How does a small protein grip a surface where positively charged arginines lie beside exposed hydrophobic side chains? That is the problem posed by this site on the RNA 2',3'-cyclic phosphodiesterase from Phycisphaerales. Every structure and outcome here is computed, and none has been tested by experiment.

The target sequence is: MQRVMPGDQPRLRLFVAVYPPGDRVTMWCRTLAALSVPDYRLVPAEQVHLTLQFIGPTPVKELERVRESVARAAKGLSAFRLTPEAMIRLPERGRARLLAVRTDAPATLLELQRRLAQRLARSPRKDPGDRFLPHLTLCRFRPPTSLPDGTVPELVENESFEVDTIHLMKSTLHPDGAKHEVVDTVTLGT

The starting design, a 65-residue minibinder, is: MRRRRRGEPLTEEEFLDYVIEQFIDENENGMFSEREFLEVVLAQLDPDSPHYAALKRFMDYLDRQ

Backbone model:
Amino acid sequence: MQRVMPGDQPRLRLFVAVYPPGDRVTMWCRTLAALSVPDYRLVPAEQVHLTLQFIGPTPVKELERVRESVARAAKGLSAFRLTPEAMIRLPERGRARLLAVRTDAPATLLELQRRLAQRLARSPRKDPGDRFLPHLTLCRFRPPTSLPDGTVPELVENESFEVDTIHLMKSTLHPDGAKHEVVDTVTLGT
Amino acid sequence: MRRRRRGEPLTEEEFLDYVIEQFIDENENGMFSEREFLEVVLAQLDPDSPHYAALKRFMDYLDRQ
């Protein structure tokens, strides 16, 4: 039995992201490895990223429109720095699904995210509590797990890193992990 | 580091959990259906794999709800 009706347009799962330096991921994962937490699945180091905007299922024929929208959202914006501020769990309450590094939110990051959402989000954010929270996921718990208060350490005095490119990414989910492929890269101004 | 070795496939149940967790993450600000997301994932799996069969059964179950 065929899985999909004939004639369906092939679709990609797309998102826009920035990537940290590999040495930062190494440092953050060292902090993570010292924690007393239940078993988790690490995000592959090269896949650790800060998502600016999920786009989701997109017909292949619309890919050029998406590429142009990403480029236009970035136009005129300069490179900026991100400062890691804390290791956090998400969701904030209840069983934890993941651990991540939260960063600051410099004005350029927020403006870039706002423009990407305006052009590419399928719907606007629904309420004030649903704001953009910049973070880089390091691991996921399977299943979601209880974490005692105080389990996740605060990151104190973390060195900032430069963001001078953003990437349009596609993701394919396989039983042995996600595959991320760069569809386009946009360089921010100096 | 007490993680599953890279390259070892997820079980069918683990894969379904993983797919659903990715849907939750990706649908934060978008309004696409769970069905639409699952269809894209299904289309990219080996049709002969047990993971394809498991996801297809899950999708059929959802269609009956």

Its first two helices and their connecting loop supply most of the contacts. Substitutions are always in the binder, and each trial is made from, and compared with, the best design so far.

What does R3E/Q22S/I24D/V41F do? Binder Arg3 rests on target Tyr40, Gln22 and Val41 meet target Leu173, and Ile24 grazes target Arg97. Predicted binding is much weaker. No reliable pose emerges, so the contacts cannot tell us which substitution is responsible.

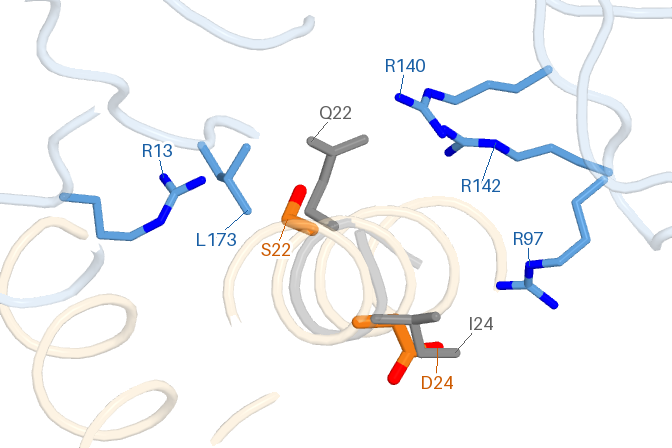
I24D and Q22S laid onto the earlier pose near target Arg97 and Leu173, with old side chains gray, new ones orange and target residues blue. These views use one predicted model apiece and draw its polar contacts as dashes; some don't hold up in repeat predictions, and the text doesn't count them.

How about R2K/G30D/V40I/K56E? Binder Arg2 pairs with target Asp39, Gly30 brushes target Ser123, Val40 sits against target Arg11, Arg13 and Pro57, and Lys56 has no lasting partner. The prediction is far weaker binding. Again the placement is uncertain, leaving the cause open.

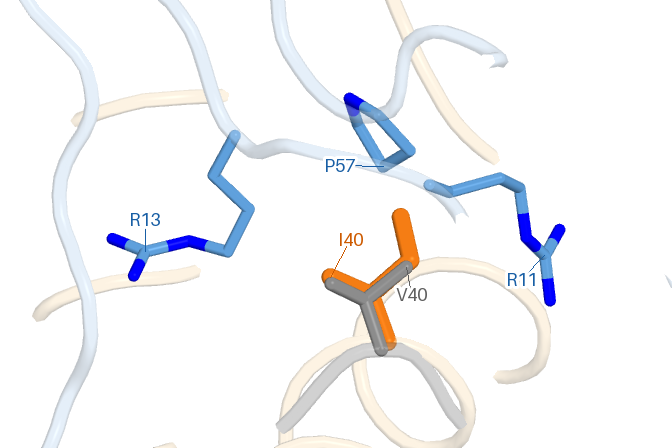
V40I laid onto the earlier pose beside target Arg11, Arg13 and Pro57.

What follows from I24R/Q44E, where Ile24 in the first helix skims target Arg97 and Gln44 in the second lies on target Thr172? Predicted binding is stronger, and this becomes the best design so far. Glu44 adds a hydrogen bond to that threonine. Arg24 holds no steady contact, but neighboring Asp25 gains a salt bridge to target Arg97. Either gain could contribute.

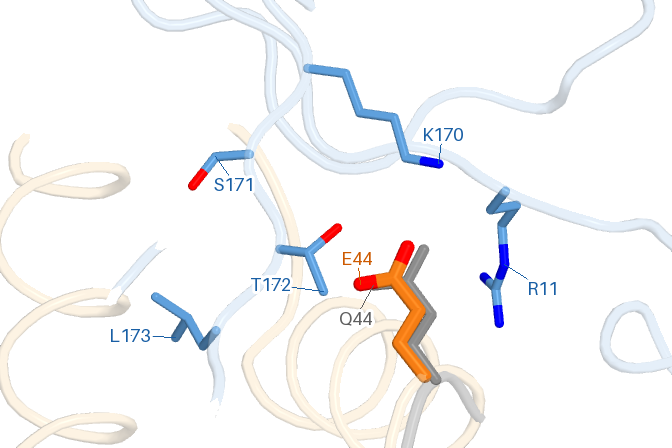
Q44E near target Ser171, Thr172 and Leu173.

What happens to the first helix's aromatic contacts with F15W/Y18F? Binder Phe15 covers target Leu173, His174 and Pro175, while Tyr18 meets target Arg142 and Leu173. Predicted binding is about the same, and neither is kept. Trp15 leaves target Leu173, while Phe18 trades target Arg142 for Gly177 and Ala178, apparently an even exchange overall.

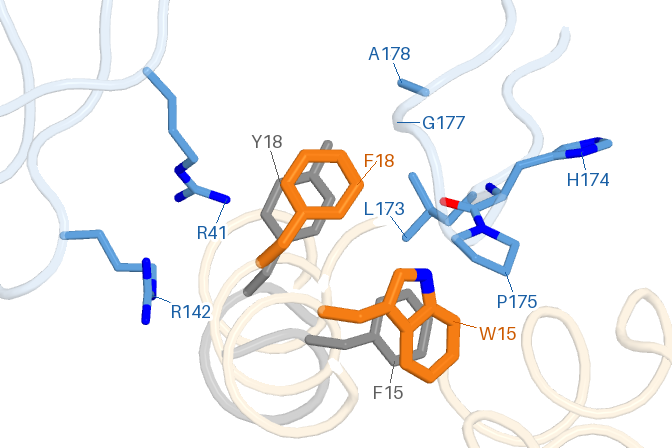
Y18F and F15W along target Leu173, His174, Pro175, Gly177 and Ala178.

How does E26Q/V41W fare? Glu26, in the first helix, forms a salt bridge with target Arg13 and leans on target Phe54; Val41, in the second, touches target Leu173. Much weaker binding is predicted, with no dependable pose. Glutamine removes a charge and tryptophan adds considerable bulk, so either could be responsible.

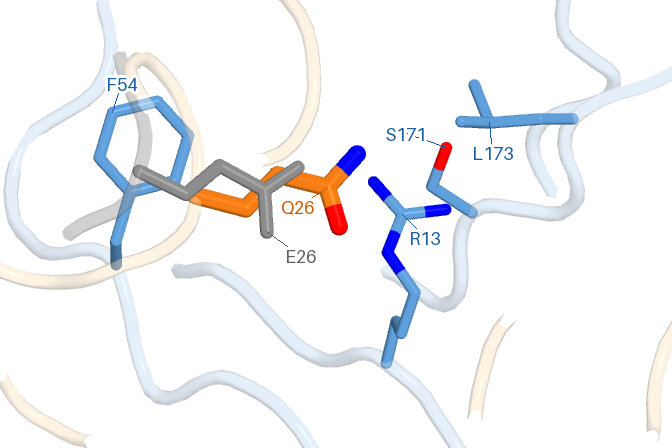
E26Q laid onto the earlier pose near target Arg13 and Phe54.

And L10Y/E14M/F15L/Y18F? Binder Leu10 touches target Arg41 and Pro175, sharing a backbone hydrogen bond with the latter, and Glu14 pairs with that arginine. Phe15 and Tyr18 flank target Leu173. Predicted binding falls sharply. The complex cannot be placed with confidence, perhaps because so many neighboring contacts change together.

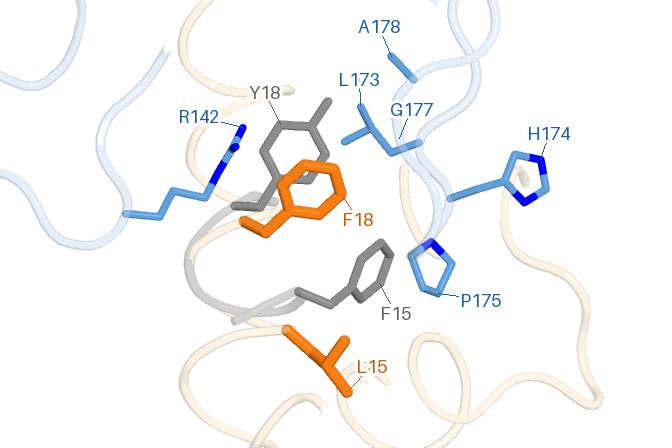
Y18F and F15L laid onto the earlier pose by target Leu173 and Pro175.

What comes of Y18L/E26M/M31S/H51F? Tyr18 touches target Arg142 and Leu173, Glu26 pairs with target Arg13, Met31 lies on target Phe54 and Ala121, and His51 meets target Pro175. Predicted binding is far weaker. Leu18 and Phe51 keep hydrophobic partners, and Ser31 moves to target Arg122. Met26 still touches target Arg13 but cannot balance its charge, a likely cost alongside Glu21's lost salt bridge to target Arg97.

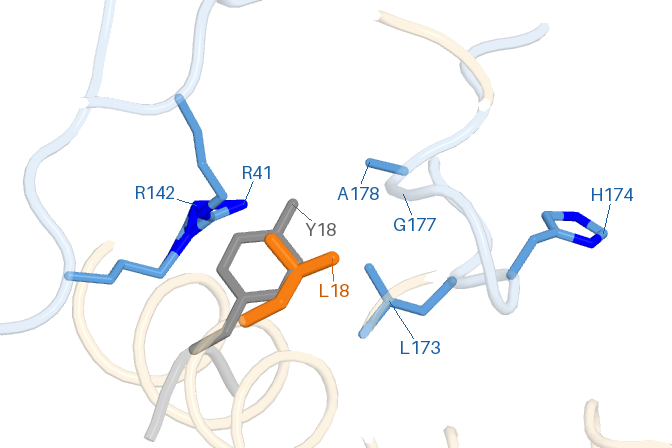
Y18L near target Leu173 and Gly177.

Where does Y18F/M31Q/A43S/R57A lead? Tyr18 again starts against target Arg142 and Leu173, and loop residue Met31 against target Phe54 and Ala121; Ala43 and Arg57 have no steady partners. Stronger binding is predicted, and all four are carried forward. Phe18 lies on target Leu173, Gly177 and Ala178, while Ser43 and Ala57 stay uninvolved. Gln31 hydrogen-bonds to the backbone of target Arg122 and Ser123, and binder Phe32 gains contact with that arginine. An amide suits exposed backbone, which makes Gln31 a plausible but unisolated contributor.

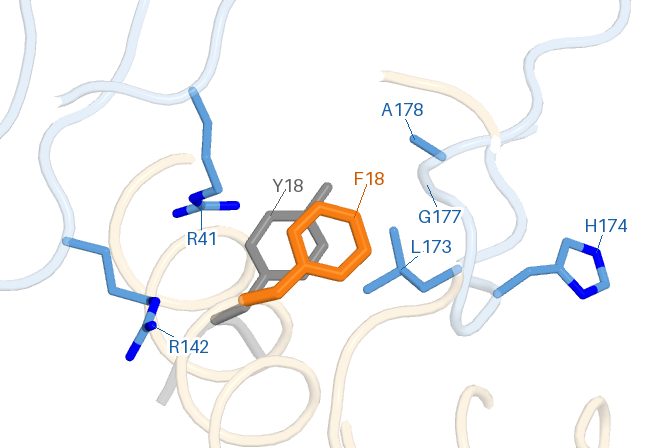
Y18F beside target Leu173, Gly177 and Ala178.

What should we expect of F15W/E28P, with Phe15 on target Leu173, His174 and Pro175, and loop residue Glu28 lacking a regular partner? Predicted binding hardly moves, so neither is retained. Trp15 keeps the same partners, and Pro28 reaches target Phe54 without evident net benefit.

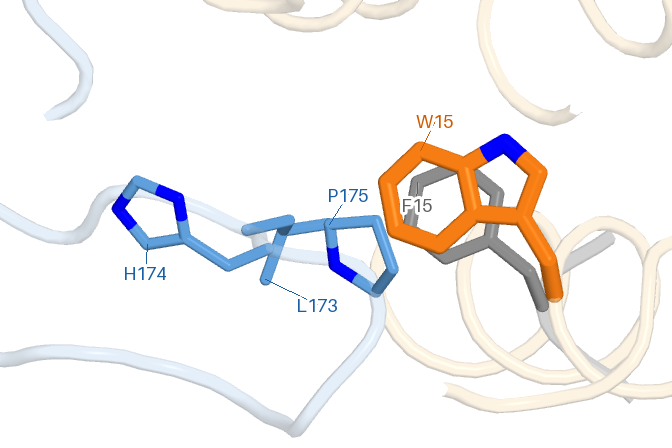
F15W against target Leu173, His174 and Pro175.

What about F15W/M59I, with Phe15 on that same patch and Met59 free of steady contact in the third helix? Predicted binding is essentially unchanged, and the pair is set aside. Binder Phe32 slides from target Pro57 to Phe54 and Ile55, and Glu39 loses its salt bridge to target Arg11. Trp15 keeps the patch covered, suggesting that either aromatic side chain serves.

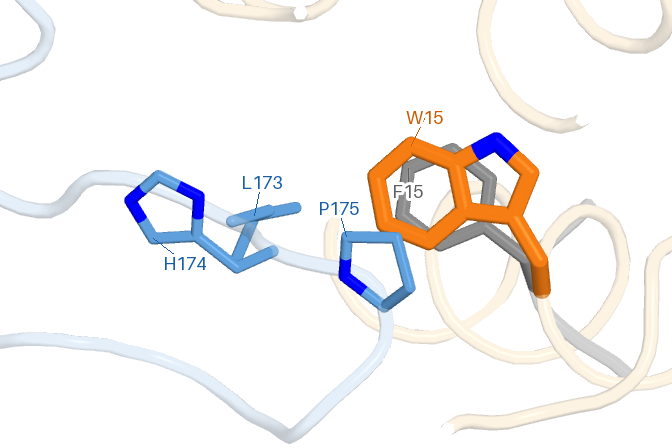
F15W with target Leu173, His174 and Pro175.

How does the interface respond to E8A/E21R/N29P/E36L? Glu8 grazes target Asp176, Glu21 pairs with target Arg97, Asn29 rests on target Arg125, and Glu36 bridges target Arg11 and Arg122. Predicted binding weakens greatly. The pose shifts, with Arg21 reaching the backbone of target Phe141 and Pro29 losing contact. Leu36 touches target Arg11 without pairing, and Glu39 loses its bridge there too. Leaving these arginines without acidic partners probably hurts.

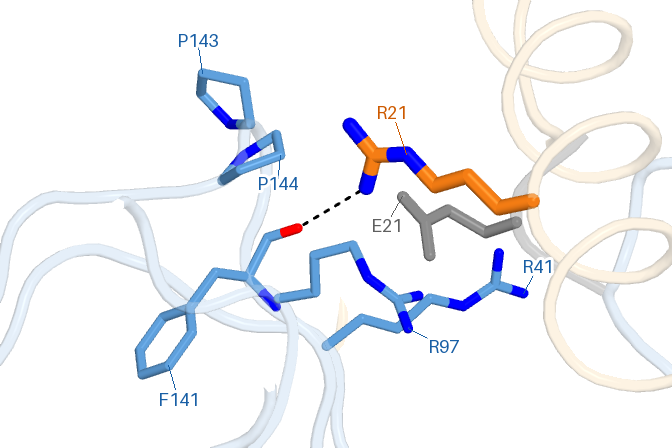
E21R near target Arg97, Phe141 and Pro144.

What does R6M/E36Y/F37M/E44D bring? Arg6 has no stable contact. In the second helix, Glu36 pairs with target Arg11 and Arg122, Phe37 lies on target Arg13 and Leu173, and Glu44 touches target Thr172. The result is much weaker predicted binding. Asp44 keeps its contact, but Tyr36 cannot form salt bridges, and Met37 moves to target Phe54. Lost charge pairing and lost aromatic packing may both matter.

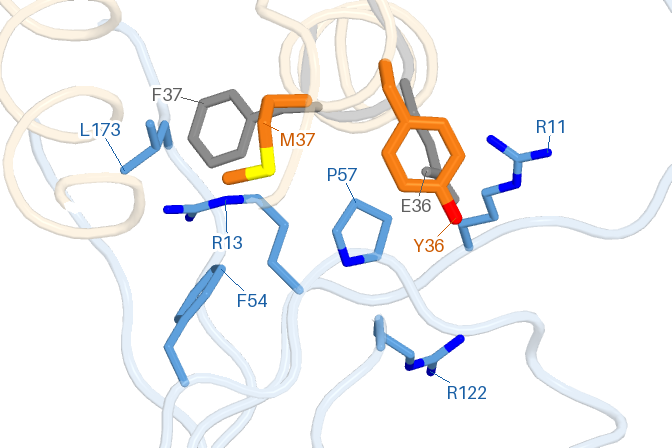
E36Y and F37M among target Arg11, Arg13, Phe54, Arg122 and Leu173.

What is the effect of E8I/Q22E/E26I/Q31M? Glu8 brushes target Asp176, Gln22 meets target Leu173, Glu26 pairs with target Arg13, and Gln31 bonds to the backbone of target Arg122 and Ser123. Binding is predicted to be far weaker. Glu22 keeps its contact, but Ile26 retains only target Phe54, and Met31 makes just glancing contacts. Both hydrophobic replacements remove polar bonds, the likeliest explanation.

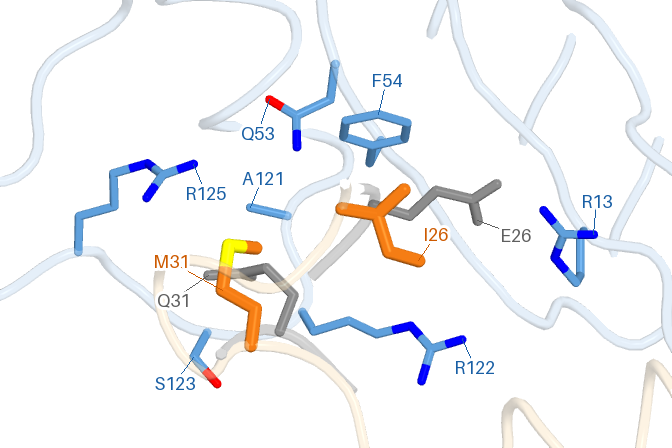
Q31M and E26I near target Arg13, Phe54, Arg122 and Ser123.

How does R6P/E8R/F18Y/E26M compare? Arg6 and Glu8 touch little, Phe18 covers target Leu173, Gly177 and Ala178, and Glu26 holds target Arg13. Predicted binding drops steeply. Tyr18 hydrogen-bonds to the backbone of target Ala178, while Met26 keeps only target Phe54. Binder Glu44 now pairs with target Arg13, but a bridge from there apparently does not make up for the other changes.

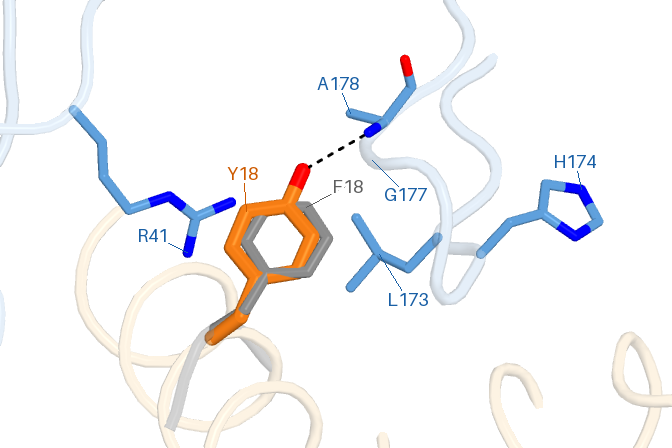
F18Y beside target Leu173, Gly177 and Ala178.

What happens with R24F/E26K, given that Arg24 lies against target Arg97 and Glu26 pairs with target Arg13? Predicted binding is much weaker. Phe24 finds no steady partner. Lys26 still touches target Phe54, but gives up the salt bridge and brings positive charge near target Arg140, where repulsion is likely.

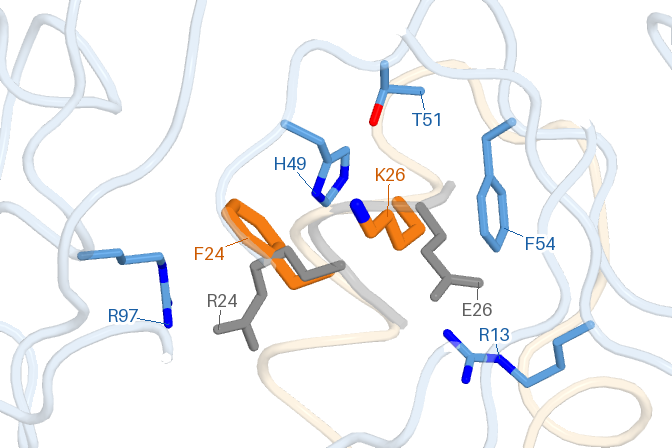
E26K and R24F near target Arg13, Phe54 and Arg97.

What do we make of E8A/F32I/E39Q/V41I? Glu8 skims target Asp176, Phe32 spans target Gly56, Pro57 and Arg122, Glu39 pairs with target Arg11, and Val41 meets target Leu173. Far weaker binding is predicted. Ile41 adds contact with target Arg13, but Ile32 keeps only the proline, Gln39 scarcely reaches its arginine, and Phe37 leaves target Leu173. Reduced aromatic coverage and a missing salt bridge probably outweigh the gains.

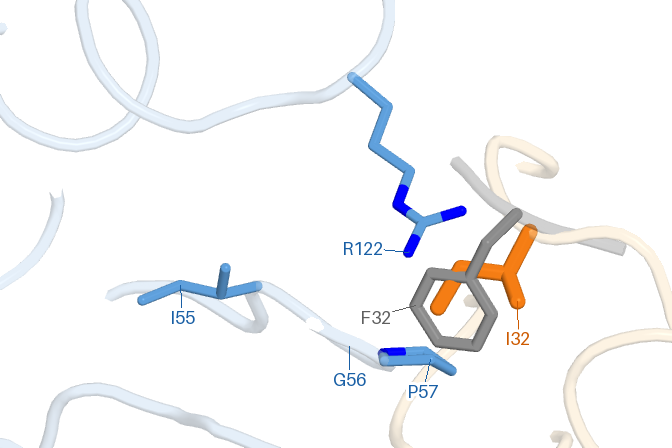
F32I near target Gly56, Pro57 and Arg122.

How does E8V/P9K/R24Q/E26I turn out? Glu8 grazes target Asp176, Pro9 rests on target Pro175, Arg24 touches target Arg97, and Glu26 pairs with target Arg13. Predicted binding is weaker, so these are not kept. Lys9 and Gln24 make only faint contacts, and Ile26 lies on target Phe54 with no salt bridge. Every trial replacing Glu26 has lost ground, which suggests its charge matters, although it never changes alone.

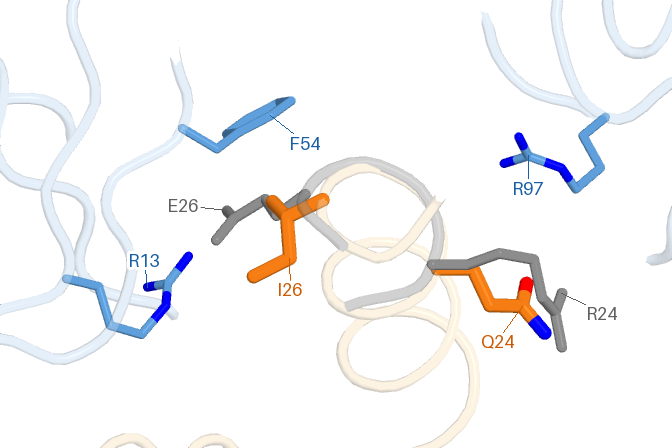
E26I and R24Q near target Arg13, Phe54 and Arg97.

The best design overall carries Y18F/I24R/M31Q/A43S/Q44E/R57A. Its modelled interface is confident, and its predicted binding is much stronger than that of the starting design.

Its sequence is: MRRRRRGEPLTEEEFLDFVIEQFRDENENGQFSEREFLEVVLSELDPDSPHYAALKAFMDYLDRQ

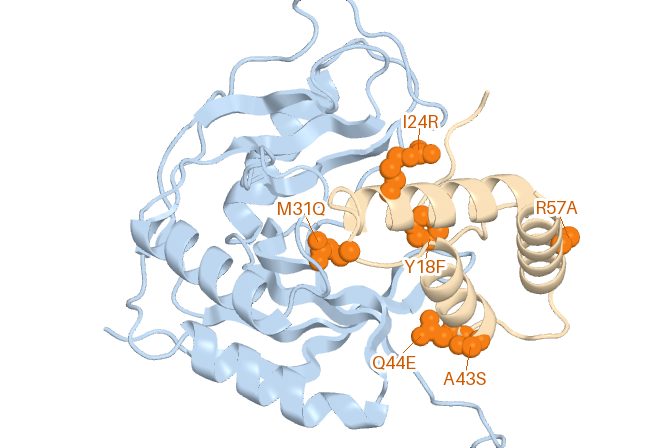
The final complex, with the target pale blue, the binder pale orange and side chains that differ from the start as orange spheres.

So what does this target want? The predictions favor acidic side chains facing its arginines: binder Glu26 for target Arg13, Glu36 for Arg11 and Arg122, and Glu39 for Arg11. Binder Glu21 and Asp25 likewise share target Arg97, with Asp25 also reaching target Arg140.

They also favor hydrophobic cover for target Leu173 and Pro175, supplied by binder Leu10, Phe15, Phe18, Val19, Phe37 and Val41, with tryptophan tolerated at position 15. Binder Phe32 and Val40 cover target Pro57. At the edges, binder Gln31 offers an amide to the backbone of target Arg122 and Ser123, and Glu44 sits against target Thr172.

The predictions discourage neutralizing or reversing the paired acids, especially at binder positions 26 and 36, replacing the rings at 32 and 37, and putting a bulky aromatic at 41. Since every trial combines substitutions, these are inferences from patterns, firmest where a pattern repeats.